# Mutating a minibinder against a dynein light chain

The target is a dynein light chain from Cimicoidea, the insect group that includes bed bugs. The binding site centres on a β-strand and takes in neighbouring strands, loops, part of a helix and the N-terminal segment. Every effect reported here rests on a computed assessment of a predicted interface, so neither structures nor outcomes are measured.

Target sequence: MEISLNAEAPPELPPYDTKFYQERTPVVKFTDMTDRMKKEVIALTHKALAKFLEESEVAAYIKAGLDRKYAAGSWQVIIGRNVGLSCCYEIGKFIYFYIGQHGFIIYRTGAI

Starting binder, 69 residues: PLSDRFRQIFIFPKPDTNTEGILIIDLNSVTLIEIDEDTGEVTVTRVDIDGPFEVTIDEDGDVTVRRLN

In silico complex, binder last:
Amino acid sequence: MEISLNAEAPPELPPYDTKFYQERTPVVKFTDMTDRMKKEVIALTHKALAKFLEESEVAAYIKAGLDRKYAAGSWQVIIGRNVGLSCCYEIGKFIYFYIGQHGFIIYRTGAI
Amino acid sequence: PLSDRFRQIFIFPKPDTNTEGILIIDLNSVTLIEIDEDTGEVTVTRVDIDGPFEVTIDEDGDVTVRRLN
């Protein structure tokens, strides 16, 4: 079930439309990021979704943006639904959230 | 290997349920977050462990923590 939040009474949601992804409030499942970093990652994700339809291109855009901004380490971006995952991540640099039906797992690893 | 700066995380669905598990392991603790997608209920369990330990997730998605010494 998706929850849509806005300042006015929400209308009935229209049929599924990529335009609506850009305006939906993300549902964060888990993060240890600061609020500032969380907001930056979510904003970058919205930008990626506005530019690309293919999930691989969305993931590459997000990764490139984070790698540019945070020079140390390497960012990993996984987009999917009901994804199982096992990884090591840098403390304070992990977020897992949904926008609509798309799950996003974004985290930083060490240099190797 | 794990260090003060890194954690291990597992994200997994519990089979035949609508519950998602998020298991976070560092040097001295294990945290399990369980999210019931039907109700939105979240359960958080944390175990602090001194010394080496092993964590297993069985085929039903149940988590066991065992000391190794």

At the start, the binder's first strand pairs with the target's strand around L85 to Y89, through backbone hydrogen bonds from binder R7, I9 and I11. The two isoleucines rest against a largely aromatic target surface that includes F30, Y89, F94 and Y96. Each candidate is made from the running best, initially this design, and compared with it.

## I9Y and I11L

With I9Y and I11L, the binder is predicted to bind far worse. Originally, I9 lies against target F30, C87, Y89 and F94, and I11 against L85, F94, Y96 and I105. The candidate cannot be placed reliably. Tyrosine may be too bulky here, or leucine's different branching may disturb the fit, but the two cannot be separated.

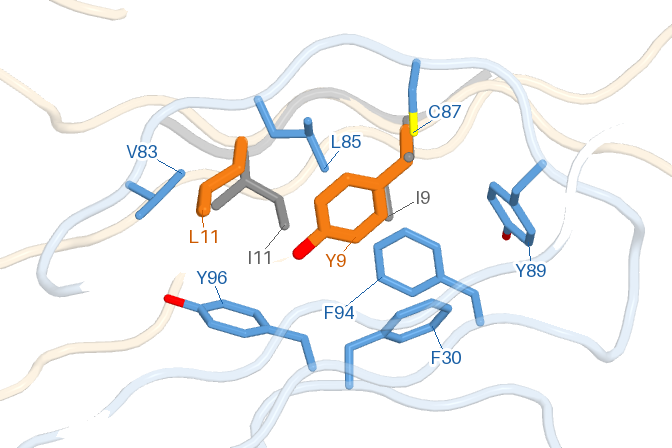
I9Y and I11L overlaid on the earlier pose near target F30, Y89, F94 and Y96, with old side chains gray, new ones orange and target residues blue. Throughout, dashed lines are the polar contacts of just the one model drawn; the discussion ignores those that don't recur across predictions.

## L2T

L2T leaves predicted binding about the same. Neither leucine nor the smaller, polar threonine keeps a lasting contact with the target from this N-terminal loop, which probably explains the indifference. The starting design stays.

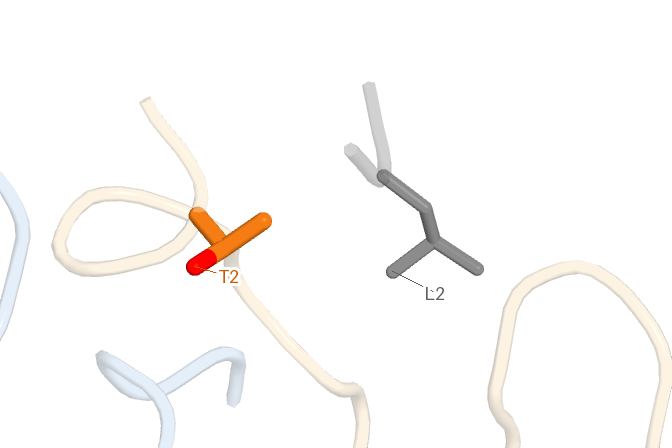
L2T, with the old binder overlaid on the new pose and no target residue near enough to draw.

## D4S and E20Y

The candidate carrying D4S and E20Y comes out far behind in the prediction, with its placement uncertain. Binder D4 only grazes target I91, whereas E20 forms a salt bridge with target K29 and a hydrogen bond with Y96. Losing that carboxylate is a plausible cause, though neither loop mutation is tested alone.

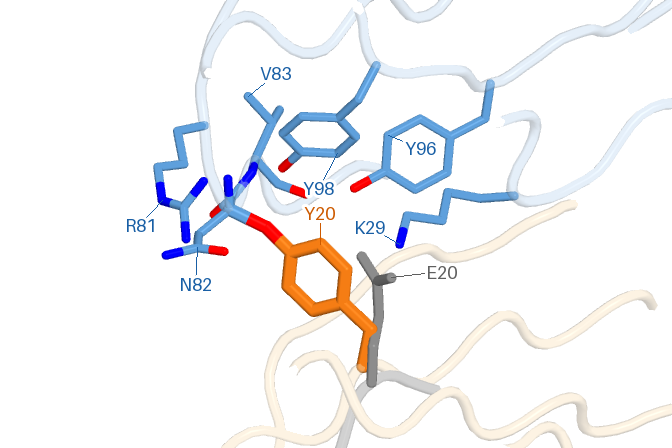
E20Y near target K29, R81, Y96 and Y98.

## I9L and F10H

I9L together with F10H is predicted to bind better. Both sit in the binder's first strand. L9 retains the hydrophobic contacts with target F30, Y89 and F94 and the backbone bond to C87, although its side chain no longer touches C87. Where F10 merely rested against target S86, H10 also hydrogen-bonds to it, a sensible match for a hydroxyl. The binder moves, and its Q8 leaves target C88. The gain belongs to the pair, and this candidate becomes the running best.

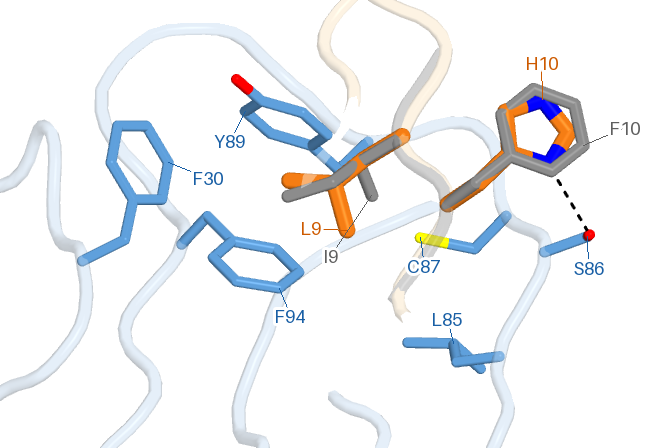
I9L and F10H beside target F30, S86, Y89 and F94, with the old binder overlaid on the new pose.

## R7K and V44T

In the prediction, R7K with V44T falls behind. K7 preserves the backbone bond to target Y89 and the contacts with Y89 and I91, but loses arginine's salt bridge with target D32. Binder position 44, in the fourth strand, stays clear of the target either way. Lysine's shorter reach may be responsible, although an effect of T44 on the fold cannot be excluded.

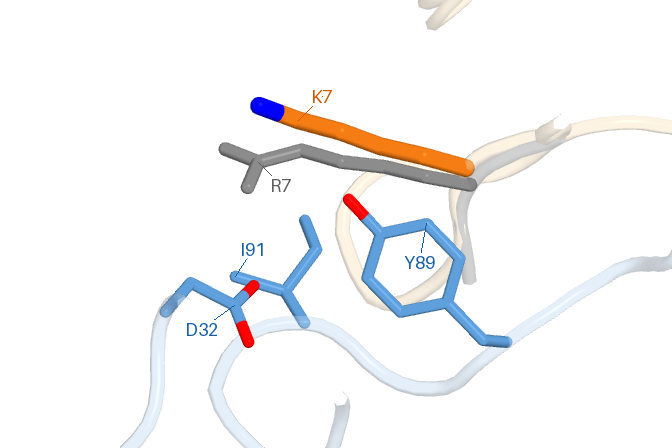
R7K near target D32, Y89 and I91.

## E34R

E34R comes out ahead in the prediction and becomes the running best, retaining L9 and H10. The glutamate, in the binder's third strand, has no persistent partner, while arginine's long side chain reaches target P11.

The binder also settles differently. Its L2 meets target C88, and its Q8 hydrogen-bonds to S86 and the backbone of C87. In exchange, binder H10 and I11 lose nonpolar contact with target S86 and L85 respectively, and binder E20 leaves target K29, now pairing with R81. The benefit probably reflects this wider rearrangement as well as the proline contact.

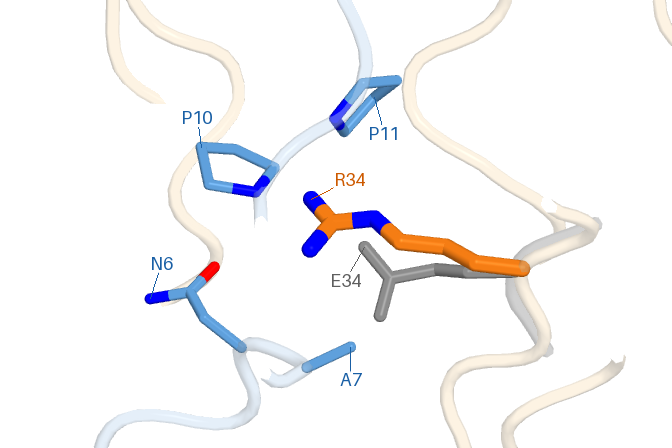
E34R near target N6, P10 and P11, with the old binder overlaid on the new pose.

## V63Y

Predicted binding is far worse after V63Y. In the binder's sixth strand, V63 lies against target L5 and makes backbone hydrogen bonds to L5 and N6. Tyrosine keeps none of these, and binder L2 and R34 also lose their partners, target C88 and P11. The ring is probably too large for the place where a compact valine holds the target's N-terminal segment.

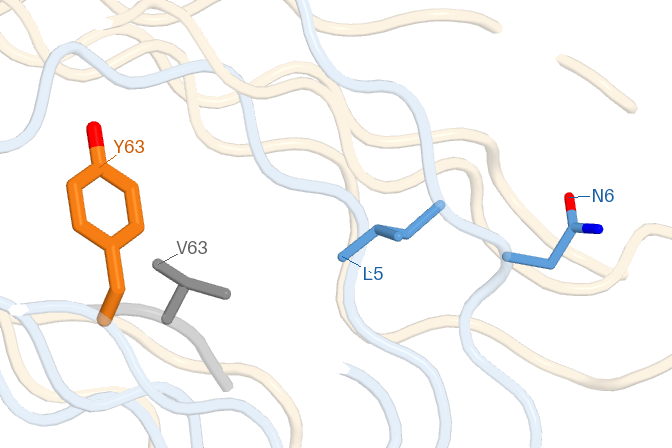
V63Y beside target L5 and N6.

## T19D and R34H

Combining T19D with R34H puts the candidate far behind in the prediction, and no dependable binding arrangement emerges. Binder T19, in a loop, touches target N82 and hydrogen-bonds to its backbone. Aspartate cannot donate a hydrogen bond as threonine's hydroxyl does, and histidine may be too short to replace R34 against target P11. Either could contribute.

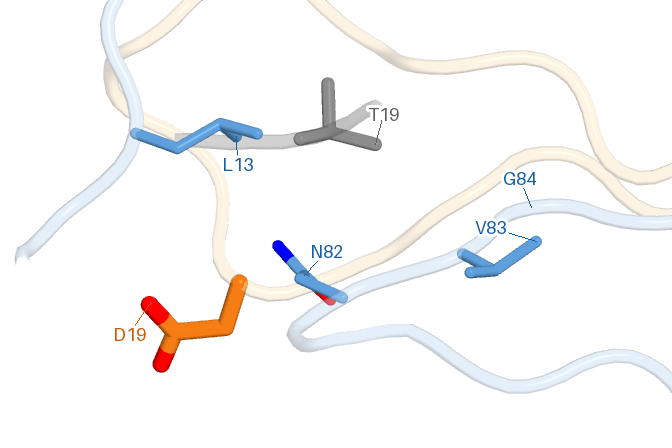
T19D overlaid on the earlier pose near target L13, N82, V83 and G84.

## R7P and R34E

The binder with R7P and R34E is predicted to bind far worse and cannot be positioned with confidence. Proline lacks the amide hydrogen used in strand pairing, so it probably disrupts the backbone bonding between binder R7 and target Y89. R34E meanwhile undoes a favourable mutation. Earlier designs with E34 do find a pose, which suggests that proline adds harm of its own.

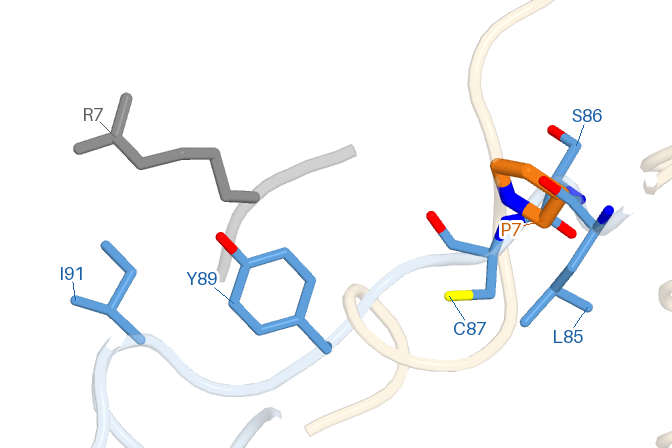
R7P overlaid on the earlier pose near target C87, Y89 and I91.

## E20P and L32K

E20P and L32K together come out far behind in the prediction, leaving the complex ill defined. In the running best, binder E20 forms a salt bridge with target R81 and hydrogen-bonds to the backbone of R81 and N82, none of which a proline side chain can do. Binder L32, in the third strand, rests against target L5, a poor neighbour for a charge. Both are plausible causes.

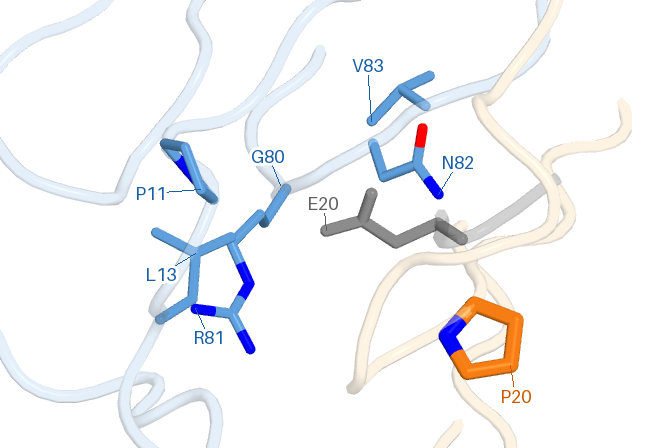
E20P near target L13, G80, R81 and N82.

## D4G and I25A

Far worse binding is predicted for D4G with I25A. Binder D4 only brushes target I91, but I25, in the second strand, contacts target L85 and pairs its backbone with S86. Neither replacement engages the target. The binder moves, its I11 leaves target F94, and its E20 returns to K29. Removing isoleucine's hydrophobic bulk seems the likelier cause, though glycine may also loosen its loop.

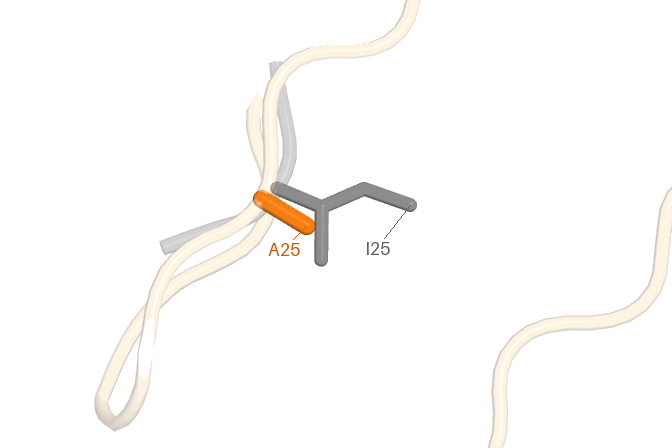
I25A, with the old binder overlaid on the new pose and no target residue within drawing range.

## L27V and R34K

L27V with R34K is likewise predicted to bind far worse. Binder L27 reaches from a loop to target G110 and A111, contacts the shorter valine lacks. K34 misses target P11 and only skims N6 and A7, while binder Q8 loses its hydrogen bonds as the binder repositions. Preserving hydrophobicity and charge is not enough for this pair, perhaps because length matters at one or both positions.

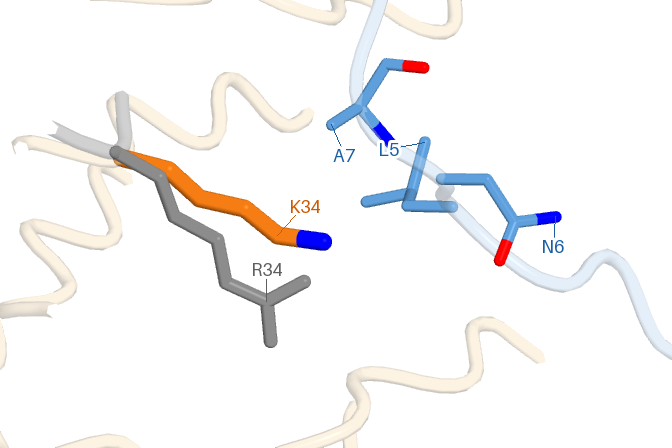
R34K near target L5, N6 and A7, with the old binder overlaid on the new pose.

## R5E and F53M

The prediction places R5E with F53M far behind, without a trustworthy pose. Binder R5, in a loop, and F53, in the fifth strand, bond to target I91 and Q76 respectively through their backbones, so these contacts do not explain the result. Repulsion from target E90, or a binder fold weakened by losing the aromatic ring, is conceivable.

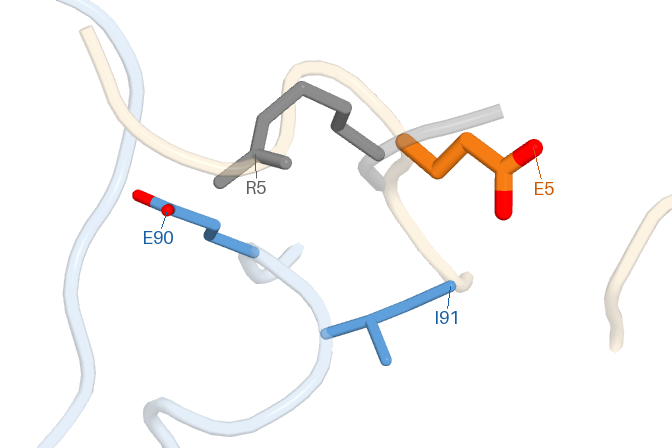
R5E near target E90 and I91.

## D62K

D62K comes out about level in the prediction, and the running best is unchanged. Aspartate and lysine both touch target N6 from the binder's sixth strand. That partner is neutral, which may be why reversing the charge matters so little.

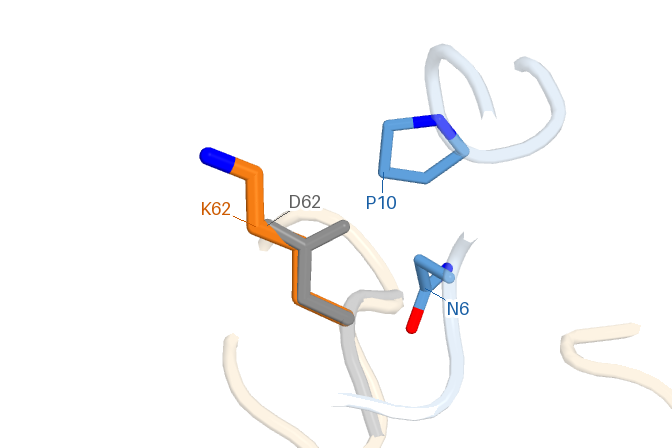
D62K near target N6 and P10.

## K14D

With K14D, the candidate is predicted to bind worse. Binder K14 lies against target N82 and hydrogen-bonds to it through the loop backbone, and aspartate does neither. The binder rearranges, restoring its R7 salt bridge with target D32 but losing the Q8 hydrogen bonds. A short, acidic side chain may fail to hold this loop against N82.

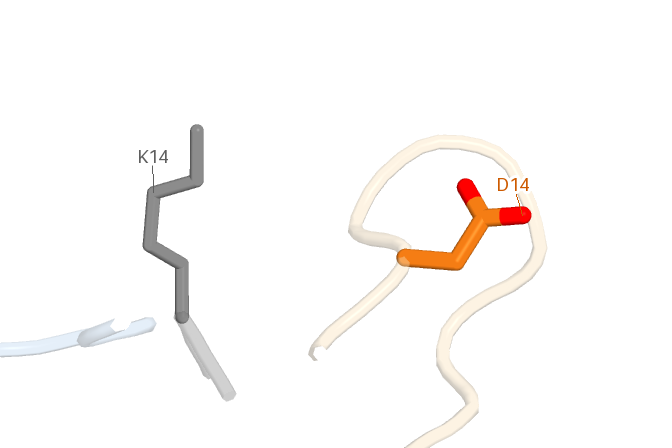
K14D, with the old binder overlaid on the new pose and no target residue close enough to show.

## I57P

I57P drops the candidate far behind in the prediction. From the binder's fifth strand, isoleucine meets the hydrophobic target residues I78 and V83. Proline loses both and probably distorts the strand too. The binder again moves, giving up its L2 contact and Q8 hydrogen bonds while its E20 returns to target K29.

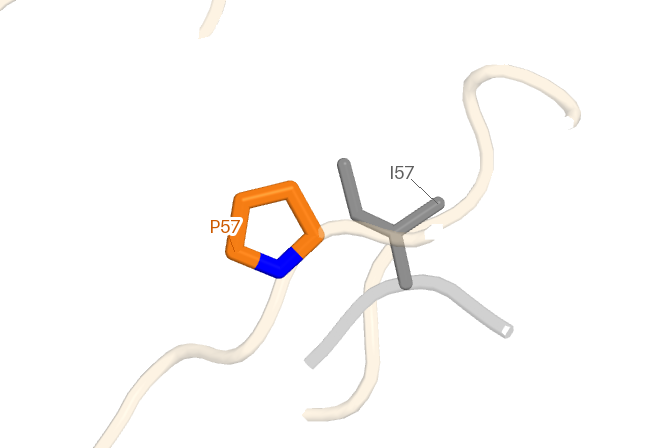
I57P, with the old binder overlaid on the new pose and no nearby target residue to draw.

## P13K and E59D

The loop mutations P13K and E59D yield a candidate predicted to bind far worse. Binder P13 rests against target N82 and G84, whereas lysine just grazes N82. Binder E59 touches target Y16, forms a salt bridge with K19 and bonds through its backbone to R81, despite the nearby negative charges of target E54 and E55. D59 keeps none of this, and the binder is displaced. Lost loop rigidity, shorter reach or both could be responsible.

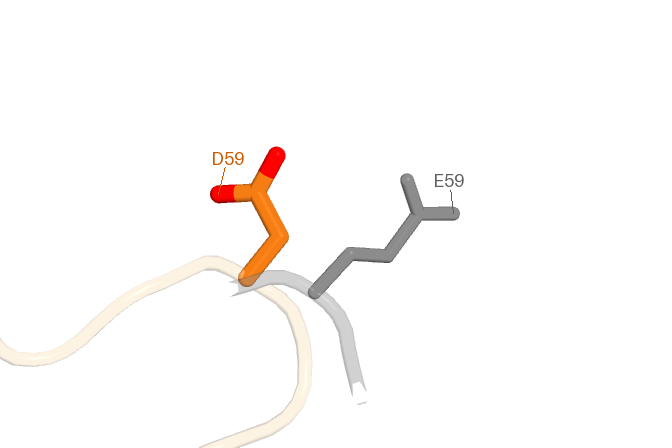
E59D, with the old binder overlaid on the new pose and no target residue near enough to appear.

## L32I

L32I alone comes out far behind in the prediction. Leucine touches target L5, but its isomer does not, and the repositioned binder loses its L2 contact and Q8 hydrogen bonds. Since hydrophobicity is nearly unchanged, shape is the probable explanation: isoleucine branches closer to the backbone and may fit this spot less well.

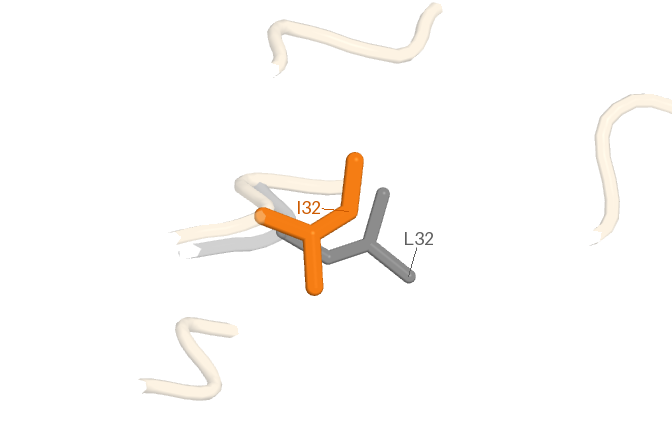
L32I, with the old binder overlaid on the new pose and no target residue in range.

## The resulting design

The best design overall carries I9L, F10H and E34R. It is predicted to bind far better than the starting design, and its interface is modelled with confidence.

Final binder: PLSDRFRQLHIFPKPDTNTEGILIIDLNSVTLIRIDEDTGEVTVTRVDIDGPFEVTIDEDGDVTVRRLN

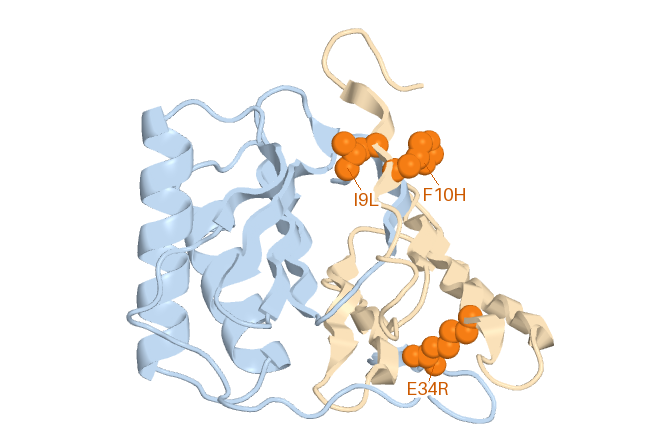
The whole final complex, with the target pale blue, the binder pale orange and the side chains that differ from the start as orange spheres.

## What the target wants from a binder

The predictions favor backbone pairing with the target's G84 to Y89 stretch, supplied by the binder's first and second strands. Aliphatic L9 and I11 cover the aromatic surface around target F94, and I25 meets target L85. Polar Q8 and H10 suit target S86. Much of this evidence comes from paired mutations, so individual contributions remain uncertain.

Single mutations give the clearest preferences: leucine at binder position 32 and valine at 63 against target L5, isoleucine at 57 against target I78 and V83, arginine over glutamate at 34 beside target P11, and lysine over aspartate at 14 beside target N82. Paired mutations also suggest keeping the long acidic side chains of binder E20 and E59, which meet target R81 and K19. Binder position 62 accepts either charge.

The predictions disfavor proline in the contacting strands, an aromatic ring at binder position 63, and the assumption that a similar side chain will serve equally well. Several weaker candidates regain salt bridges with target K29 or D32, so the predictions favor preserving the overall arrangement seen with R34 over recovering either ion pair.